Engineer: An exposed-looking phenylalanine sits in a loop of our target, an isochorismatase family protein from Oenococcus oeni, and the binder is a nanobody facing that loop. Numbering is sequential along each chain and follows no antibody scheme.

Target: MSEALIVIDMQNGLEDVYQRKQLINNINKRIDQYRSKRKPLVFLQHIDENMPVFSREWSLFDDLHNQATDRYFNKYRPDSFYQTGLESFLKLNKISSIELCGAQTEYCVDTTIRAAFLSGLSNLGSKRWIFHL

Starting nanobody: QVQLVESGGGLVQAGGSLRLSCAASGRTLNILAVGWFRQAPGKERDIVAAIQRNDGFTYYADSVKGRFTISRDNAKNTVYLQMNSLKPEDTAVYYCNAQVIGRGNYKKAGSWGQGTQVTVSS

Folding the sequences together gives this model.
Amino acid sequence: MSEALIVIDMQNGLEDVYQRKQLINNINKRIDQYRSKRKPLVFLQHIDENMPVFSREWSLFDDLHNQATDRYFNKYRPDSFYQTGLESFLKLNKISSIELCGAQTEYCVDTTIRAAFLSGLSNLGSKRWIFHL
Amino acid sequence: QVQLVESGGGLVQAGGSLRLSCAASGRTLNILAVGWFRQAPGKERDIVAAIQRNDGFTYYADSVKGRFTISRDNAKNTVYLQMNSLKPEDTAVYYCNAQVIGRGNYKKAGSWGQGTQVTVSS
């Protein structure tokens, strides 16, 4: 378990992802584990022409276990660190390791992995990645 | 449950300013985001600006960027829309709405209120 869980793009505009229900259930298990240990939970929401702000498509999946007190960032680019305040949040909270998970678009998750300066990559079919920063 | 009440509309001349208020009550800790919307006669209701609860993220429609400012006062549970350099094209009924966490993770848009009329004369 890393110091924080980062959940990327679990939004209604991506409801056609392969095995969406199983993906949500797996991510919810990770969310619940991090919450039980009182570790930070961070949610990224992508904004584009197909997921405009405040639309149904932009909103997180209804059955995701996020809470209003969790941390939220919006992004306009695949890189979750670009102009989002995510890096500042991690630094302020002295977070040196993160777990990434989410709806896998090759654009958003791959670019975020590169921006996190990957020290380890888990591709165990769980669609999650662990990084040491 | 969250209730939102709009106020602060009125009649102003072009170039003038108004500040709209969106007062929240009830389960306000369940609010994820607040948006301001407007609807002119015969048009769709369009988003104008939005603010998220805990990262300071703000969004502005291109038509209002640089003229309107969304802000919040957590002590008063109120979100404001400061409207400067008003144009006749800004004439509309203005509404606020919230995205909230409901039962489970069911996220339901709030009910639309009566709104507040803004009329900009030339």
């Amino acid at each position: 378990m890393s110091e924080a869980l980062i959940v990327i793009d679990m939004q209604n505009g991506l409801e056609d992802v392969y095995q969406r229900k199983q993906l949500i259930n797996n991510i919810n298990k990770r969310i619940d584990q991090y919450r039980s240990k009182r570790k930070p939970l961070v949610f990224l929401q992508h904004i584009d022409e197909n997921m405009p702000v405040f639309s149904r498509e932009w909103s997180l999946f209804d059955d995701l276990h996020n809470q209003a007190t969790d941390r939220y960032f919006n992004k306009y680019r695949p890189d979750s660190f670009y102009q989002t305040g995510l890096e500042s949040f991690l630094k302020l909270n002295k977070i040196s390791s993160i777990e990434l998970c989410g709806a896998q678009t090759e654009y958003c998750v791959d670019t975020t992995i590169r921006a996190a300066f990957l020290s380890g990559l888990s591709n165990l079919g769980s669609k999650r990645w662990i990084f040491h920063l | 449950q969250v209730q939102l009440v709009e106020s602060g509309g009125g009649l102003v001349q072009a170039g003038g300013s108004l500040r709209l208020s969106c007062a929240a009550s009830g389960r306000t800790l369940n609010i994820l985001a607040v948006g301001w919307f407007r609807q002119a006669p015969g048009k769709e209701r369009d988003i104008v600006a939005a603010i998220q609860r805990n990262d300071g993220f703000t969004y502005y429609a291109d038509s209002v960027k640089g003229r309107f400012t969304i802000s919040r006062d957590n002590a008063k549970n109120t979100v404001y829309l400061q409207m400067n350099s008003l144009k006749p094209e800004d004439t509309a009924v203005y509404y606020c709405n919230a995205q909230v966490i409901g039962r489970g993770n069911y996220k339901k848009a709030g009910s639309w209120g009566q709104g507040t009329q803004v009329t900009v004369s030339s």

Analyst: Every structure and change in binding here is a computed prediction, not an observation. That phenylalanine is target F54, surrounded by binder A33, F37, I47, A50 and Q99. The binder's CDR2 loop also meets target V53, F73 and N74, while CDR3 reaches target N66 and Q67.

Engineer: Binder N105, in CDR3, has no lasting contact with the target. What's the likely effect of N105W?

Analyst: Likely no real change, so the starting design stays. The tryptophan rests on target F54 and hydrogen-bonds to its backbone, but binder F37 and Q99 lose touch with that residue. The gains and losses may cancel.

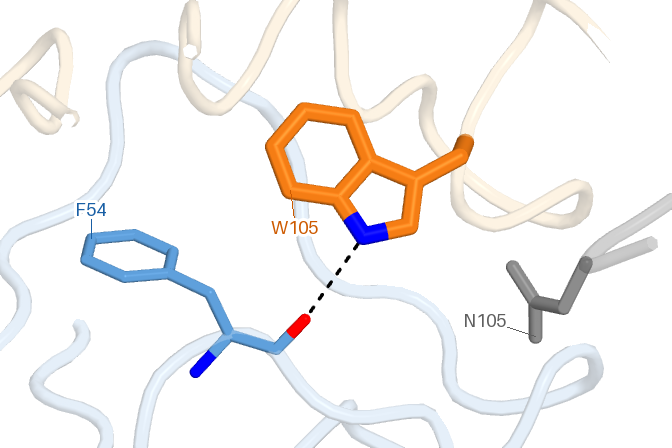
N105W beside target F54, with the old side chain in gray, the new one in orange and the target in blue. These views use one predicted model apiece and draw its polar contacts as dashes; a bond that most other predictions lack is treated as absent in the text.

Engineer: Binder F57, in CDR2, lies against target V53 and N74. Were the binder to carry F57L, how would it fare?

Analyst: Likely far worse than the starting design. No reliable binding arrangement emerges, so there are no new contacts to read. Leucine is also hydrophobic, which suggests this spot needs the breadth of a flat ring.

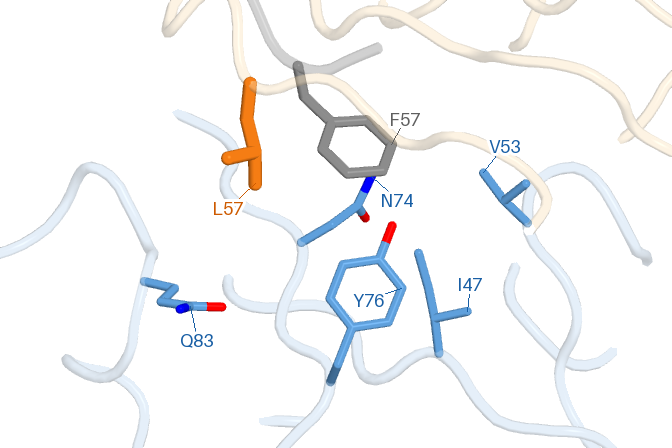
F57L with target I47, V53, N74 and Y76.

Engineer: Binder Q52, also in CDR2, hydrogen-bonds to target Q45 and N74. What is the expected effect of Q52Y?

Analyst: It is expected to diminish binding greatly, and the candidate cannot be placed on the target with confidence. A bulky, rigid tyrosine probably cannot reproduce the bonds of glutamine's slim amide.

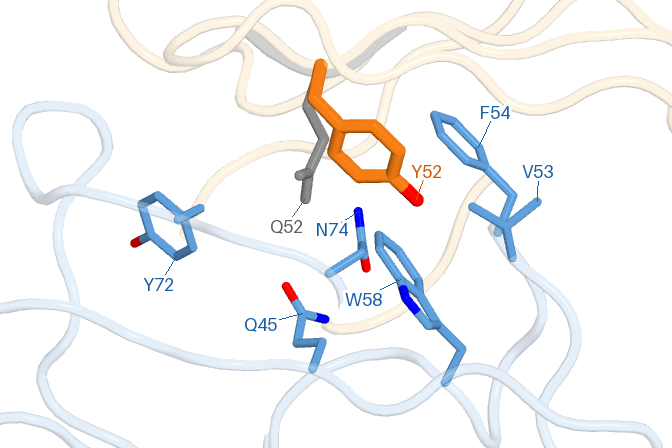
Q52Y among target Q45, F54, Y72 and N74.

Engineer: Binder N30, in CDR1, only grazes target A68. Does predicted binding rise after N30D?

Analyst: Yes, it rises, and this candidate becomes the best design so far. Aspartate grazes A68 just as asparagine does, so the contacts don't explain the gain. A longer-range effect of the negative charge is possible.

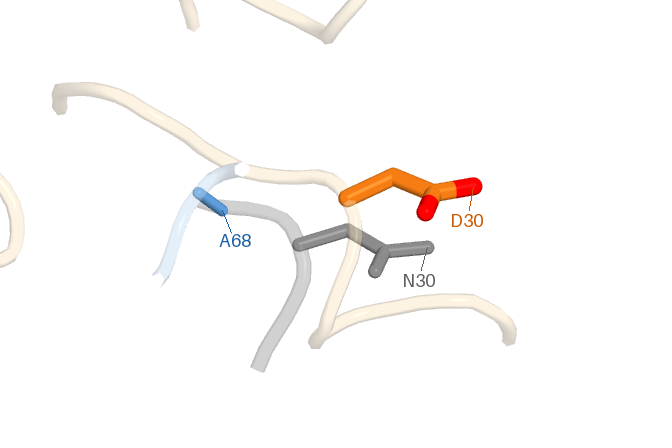
N30D near target A68.

Engineer: Binder Q99, in CDR3, sits against target F54 and W58 and hydrogen-bonds to S59. Is Q99Y an upgrade or a downgrade?

Analyst: A large predicted downgrade from the N30D design, so the mutation is set aside. The prediction yields no dependable complex. With its present binder neighbours, the larger ring may be unable to settle into the space glutamine occupies.

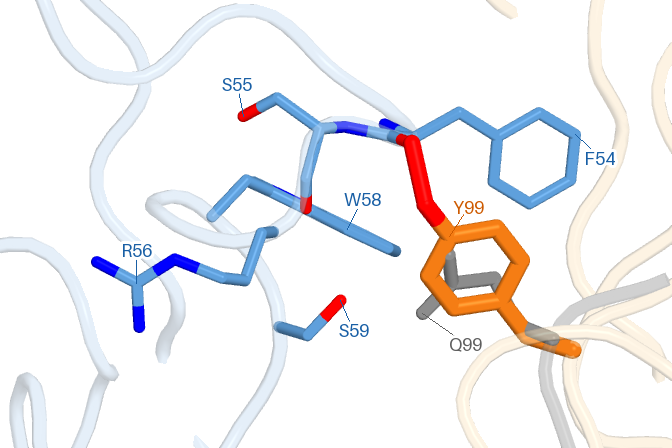
Q99Y with target F54, W58 and S59.

Engineer: Binder N97, in CDR3, just brushes target F54. What's the likely effect of N97I?

Analyst: Likely a loss in binding, so asparagine stays. Isoleucine does sit more closely against F54, so closer contact alone is not enough. Perhaps its branched, nonpolar side chain suits the base of the loop poorly.

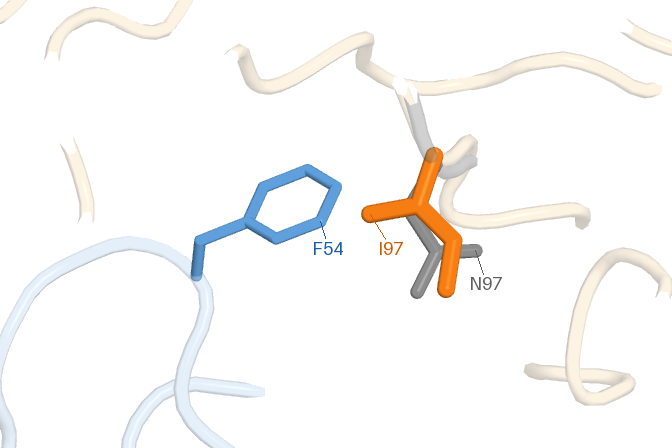
N97I next to target F54.

Engineer: Binder G102, in CDR3, makes faint contact with target D62. How would a binder carrying G102H fare?

Analyst: Likely worse than the best design so far. Histidine leans on D62, but glycine permits backbone shapes that other residues resist, and losing that freedom may cost more than the contact returns.

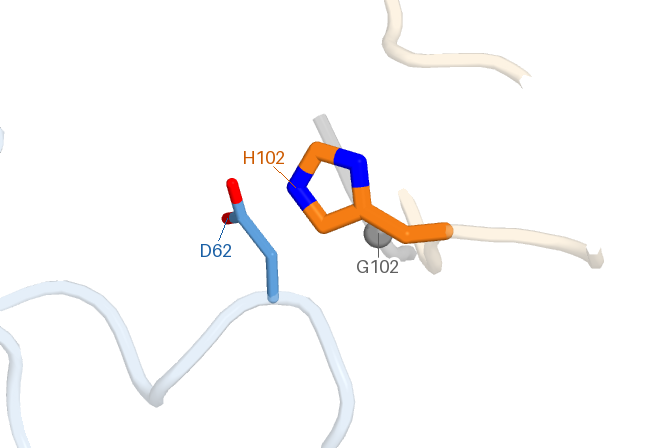
G102H beside target D62.

Engineer: Binder G110, further along CDR3, has no consistent target contact. What is the expected effect of G110F?

Analyst: It is expected to enhance binding, and it is carried forward with N30D. The ring only skims target F54 and S59. However, binder N97 now rests on F54, and binder Y106 on target H65 and N66, so the benefit may come from repositioning CDR3.

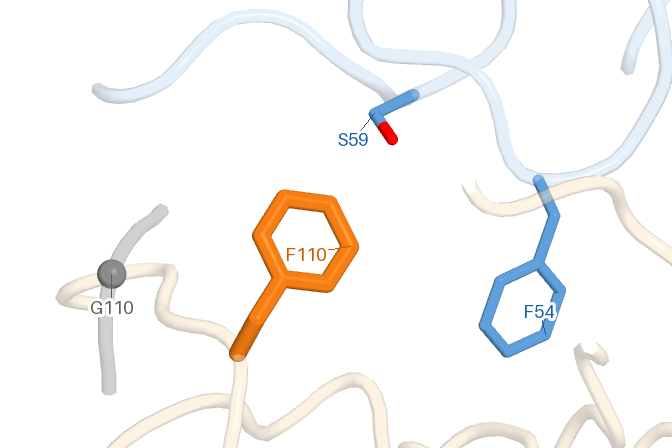
G110F with target F54 and S59.

Engineer: Binder L32, in CDR1, rests on target A68 and Y72. Does predicted binding rise after L32V?

Analyst: No, it stays flat, and leucine is kept. Valine reaches both residues, so a smaller hydrophobic group seems sufficient. Binder D55 loses its salt bridge to target R71 and its hydrogen bond to the Y72 backbone, with no evident net cost.

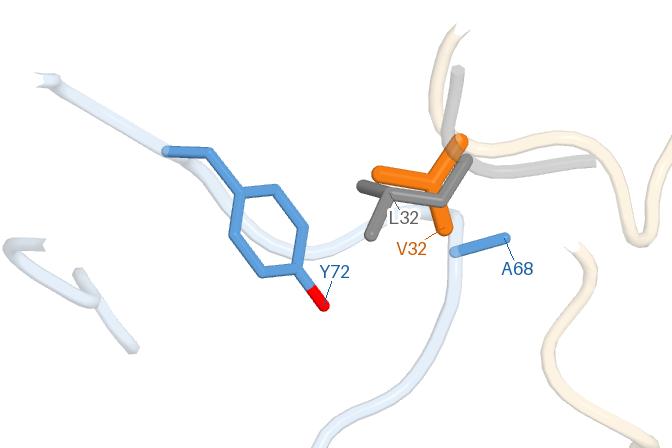
L32V with target A68 and Y72.

Engineer: Binder L29, in CDR1, lightly touches target A68 and T69, while binder Y106, in CDR3, lies along target H65, N66 and Q67. Is L29W+Y106I an upgrade or a downgrade?

Analyst: A large predicted downgrade, and neither mutation is kept. Tryptophan only grazes A68, and isoleucine retains just H65. Binder I101 gains contact with target A68, but binder D55 loses its bonds to target R71 and Y72. Either mutation could be unsettling the fit, and this candidate can't separate them.

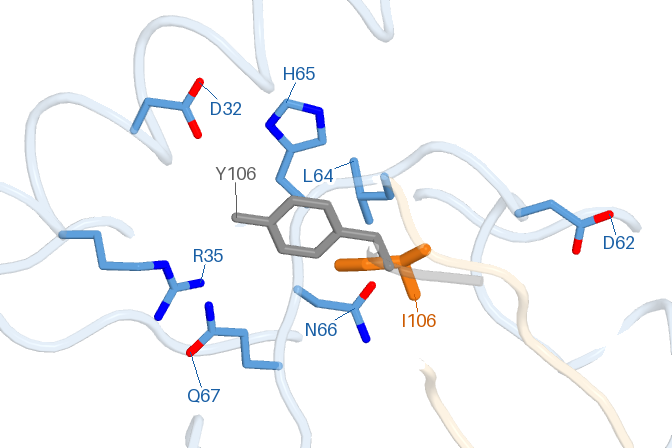
Y106I, from L29W+Y106I, near target H65, N66 and Q67.

Engineer: Binder Y59, in CDR2, presses on target V53. What's the likely effect of Y59I?

Analyst: Likely a loss in binding. Isoleucine still meets V53, but hydrogen bonds disappear between binder Q52 and target N74, and between binder D55 and the target Y72 backbone. The tyrosine, which stays, may help hold CDR2 in register.

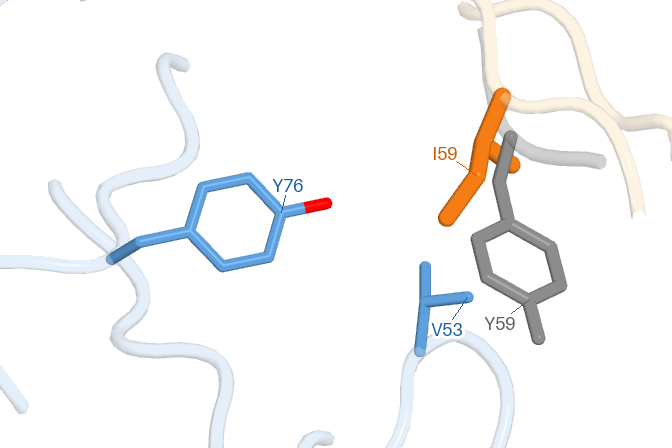
Y59I with target V53 and Y76.

Engineer: Binder Y106 still spans target H65, N66 and Q67. Were the binder to carry Y106G, how would it fare?

Analyst: Likely worse than the best design so far. Glycine leaves only a glancing contact with target D62. The lost contacts need not be the cause, since removing the side chain altogether may also make the loop too flexible.

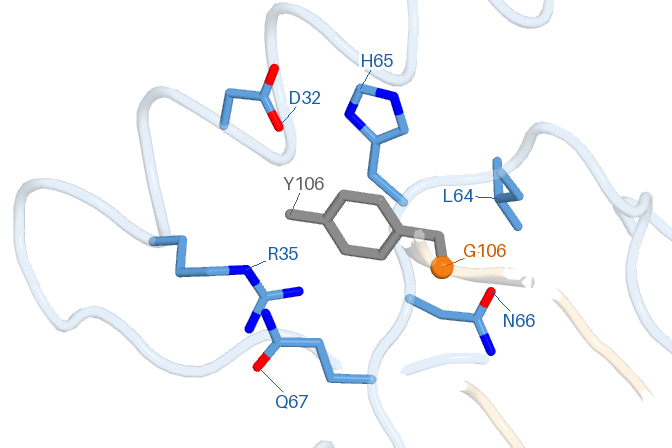
Y106G near target L64, H65, N66 and Q67.

Engineer: Binder A33, in CDR1, touches target F54. Binder Q99 touches it too and hydrogen-bonds to target S59. What is the expected effect of A33M+Q99Y?

Analyst: The pair is expected to enhance binding, and both join N30D and G110F. Methionine reaches target V53, F54 and W58. Tyrosine lies against target F54, W58 and S59 and hydrogen-bonds to the L60 backbone. Elsewhere, binder N54 gains a hydrogen bond to target R71, and binder K108 one to the target F61 backbone, while binder D55 loses its bonds.

The larger side chains plausibly cover the hydrophobic patch more fully. Since Q99Y alone fares so badly in the earlier design, its effect seems to depend on its surroundings. A33M is never tried alone, and G110F is now present too, so no single mutation gets the credit.

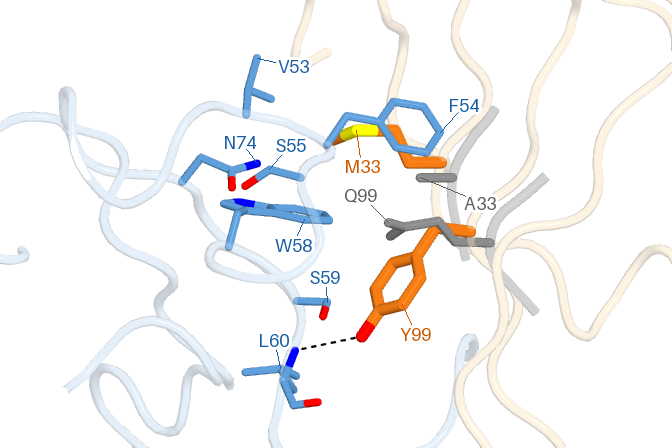
A33M+Q99Y with target V53, F54, W58, S59 and L60.

Engineer: Binder R103, in CDR3, scarcely reaches target Q67. Does predicted binding rise after R103G?

Analyst: No, it stays flat, so arginine remains. The glycine backbone hydrogen-bonds to Q67, and binder I101 picks up target Y72. The arginine side chain probably contributes little, or these contacts offset its removal.

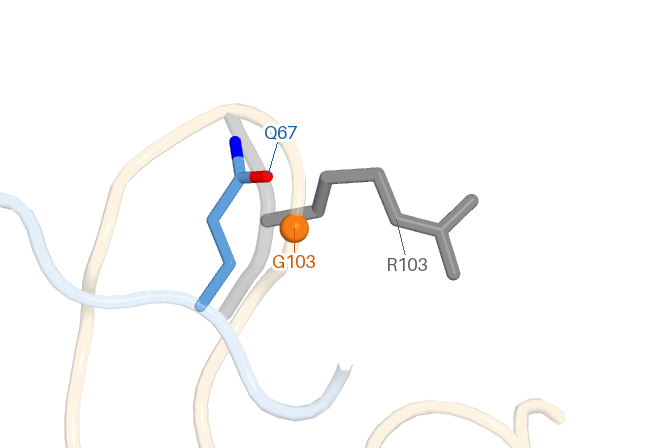
R103G beside target Q67.

Engineer: In this design, too, binder Y106 covers target H65, N66 and Q67. Is Y106L an upgrade or a downgrade?

Analyst: Neither; it is predicted to be a sideways move, and tyrosine stays. Leucine makes no persistent target contact, while binder K108 shifts its packing from target D62 to L60 and F61. The ring's contacts thus look dispensable here. That fits flexibility being glycine's problem, although the two candidates have different backgrounds.

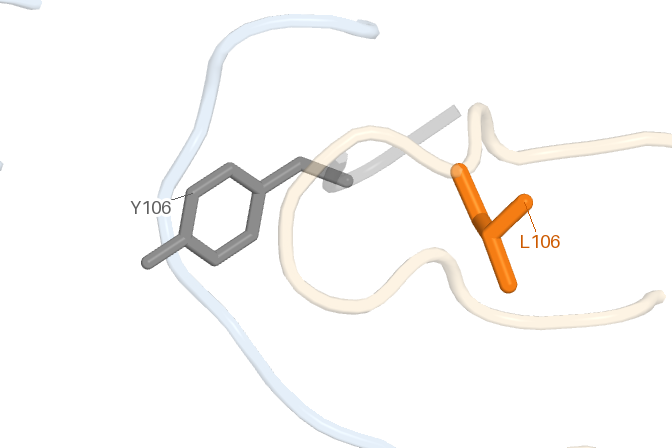
Y106L, with no target residue close enough to be drawn.

Engineer: Binder R53, in CDR2, now only brushes target A68 and T69. What's the likely effect of R53M?

Analyst: Likely no real change, and it isn't adopted. Methionine has no regular partner on the target, which suggests that neither the positive charge nor those light contacts matter much.

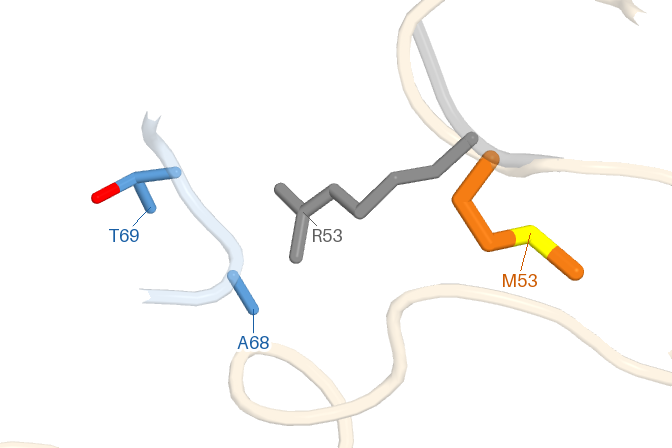
R53M near target A68 and T69.

Engineer: Binder D55, in CDR2, is now in marginal contact with target R71, Y72 and F73. How would a binder carrying D55S fare?

Analyst: Likely on par with the best design so far, which stands. Serine just grazes Y72, and binder M33 loses contact with target V53. The salt bridge to R71 is already absent, so there is probably little to lose by removing the charge.

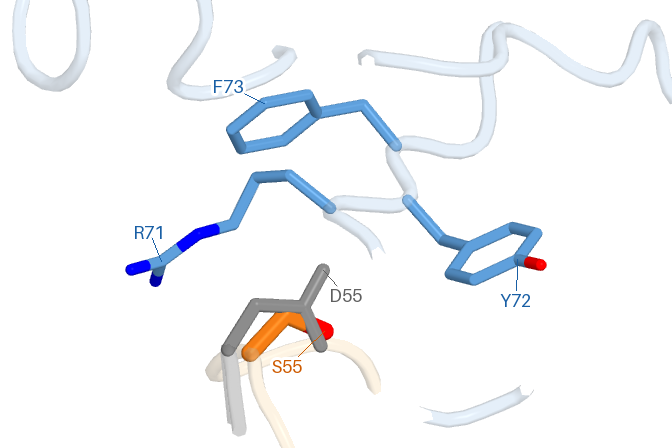
D55S with target R71, Y72 and F73.

Engineer: Which design is best overall?

Analyst: The one carrying N30D+A33M+Q99Y+G110F, which is predicted to bind far better than the start and has a confidently modelled interface.

Final nanobody: QVQLVESGGGLVQAGGSLRLSCAASGRTLDILMVGWFRQAPGKERDIVAAIQRNDGFTYYADSVKGRFTISRDNAKNTVYLQMNSLKPEDTAVYYCNAYVIGRGNYKKAFSWGQGTQVTVSS

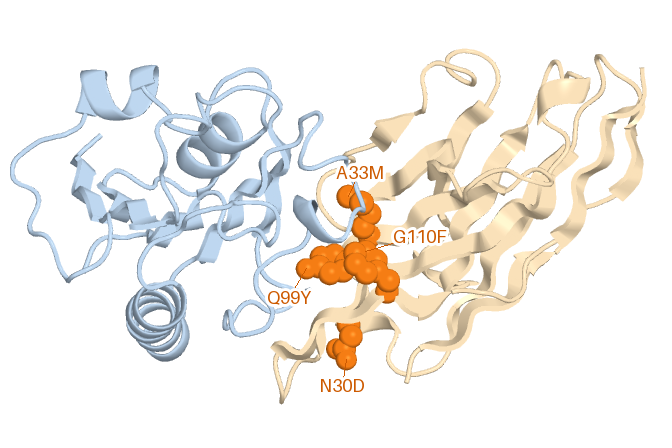
The whole final complex, with the target in pale blue, the binder in pale orange and the side chains that differ from the start as orange spheres.

Engineer: What does this target want from a binder?

Analyst: The predictions favor a hydrophobic and aromatic enclosure around target V53, F54 and W58. Binder M33 and Y99, taken together, supply it alongside F110, A50 and the framework residues F37 and I47. In the binder's CDR2, they favor aromatic rings at 57 and 59 against target V53, and a slim hydrogen-bonding glutamine at 52 facing target N74 and the Y72 backbone. Binder I101 and Y106 cover the area around target N66 and Q67, while binder K108 bonds to the target backbone at F61, D62 and L64. Aspartate is favored at binder position 30, though the contacts don't say why.

Binder positions 32, 53, 55, 103 and 105 tolerate the mutations tried, and 106 accepts leucine. The predictions argue against trading the rings at 57 and 59 for aliphatic chains, and against tyrosine at 52, isoleucine at 97, histidine at 102, glycine at 106 and L29W+Y106I. They support tyrosine at 99 only in designs that also carry M33 and F110.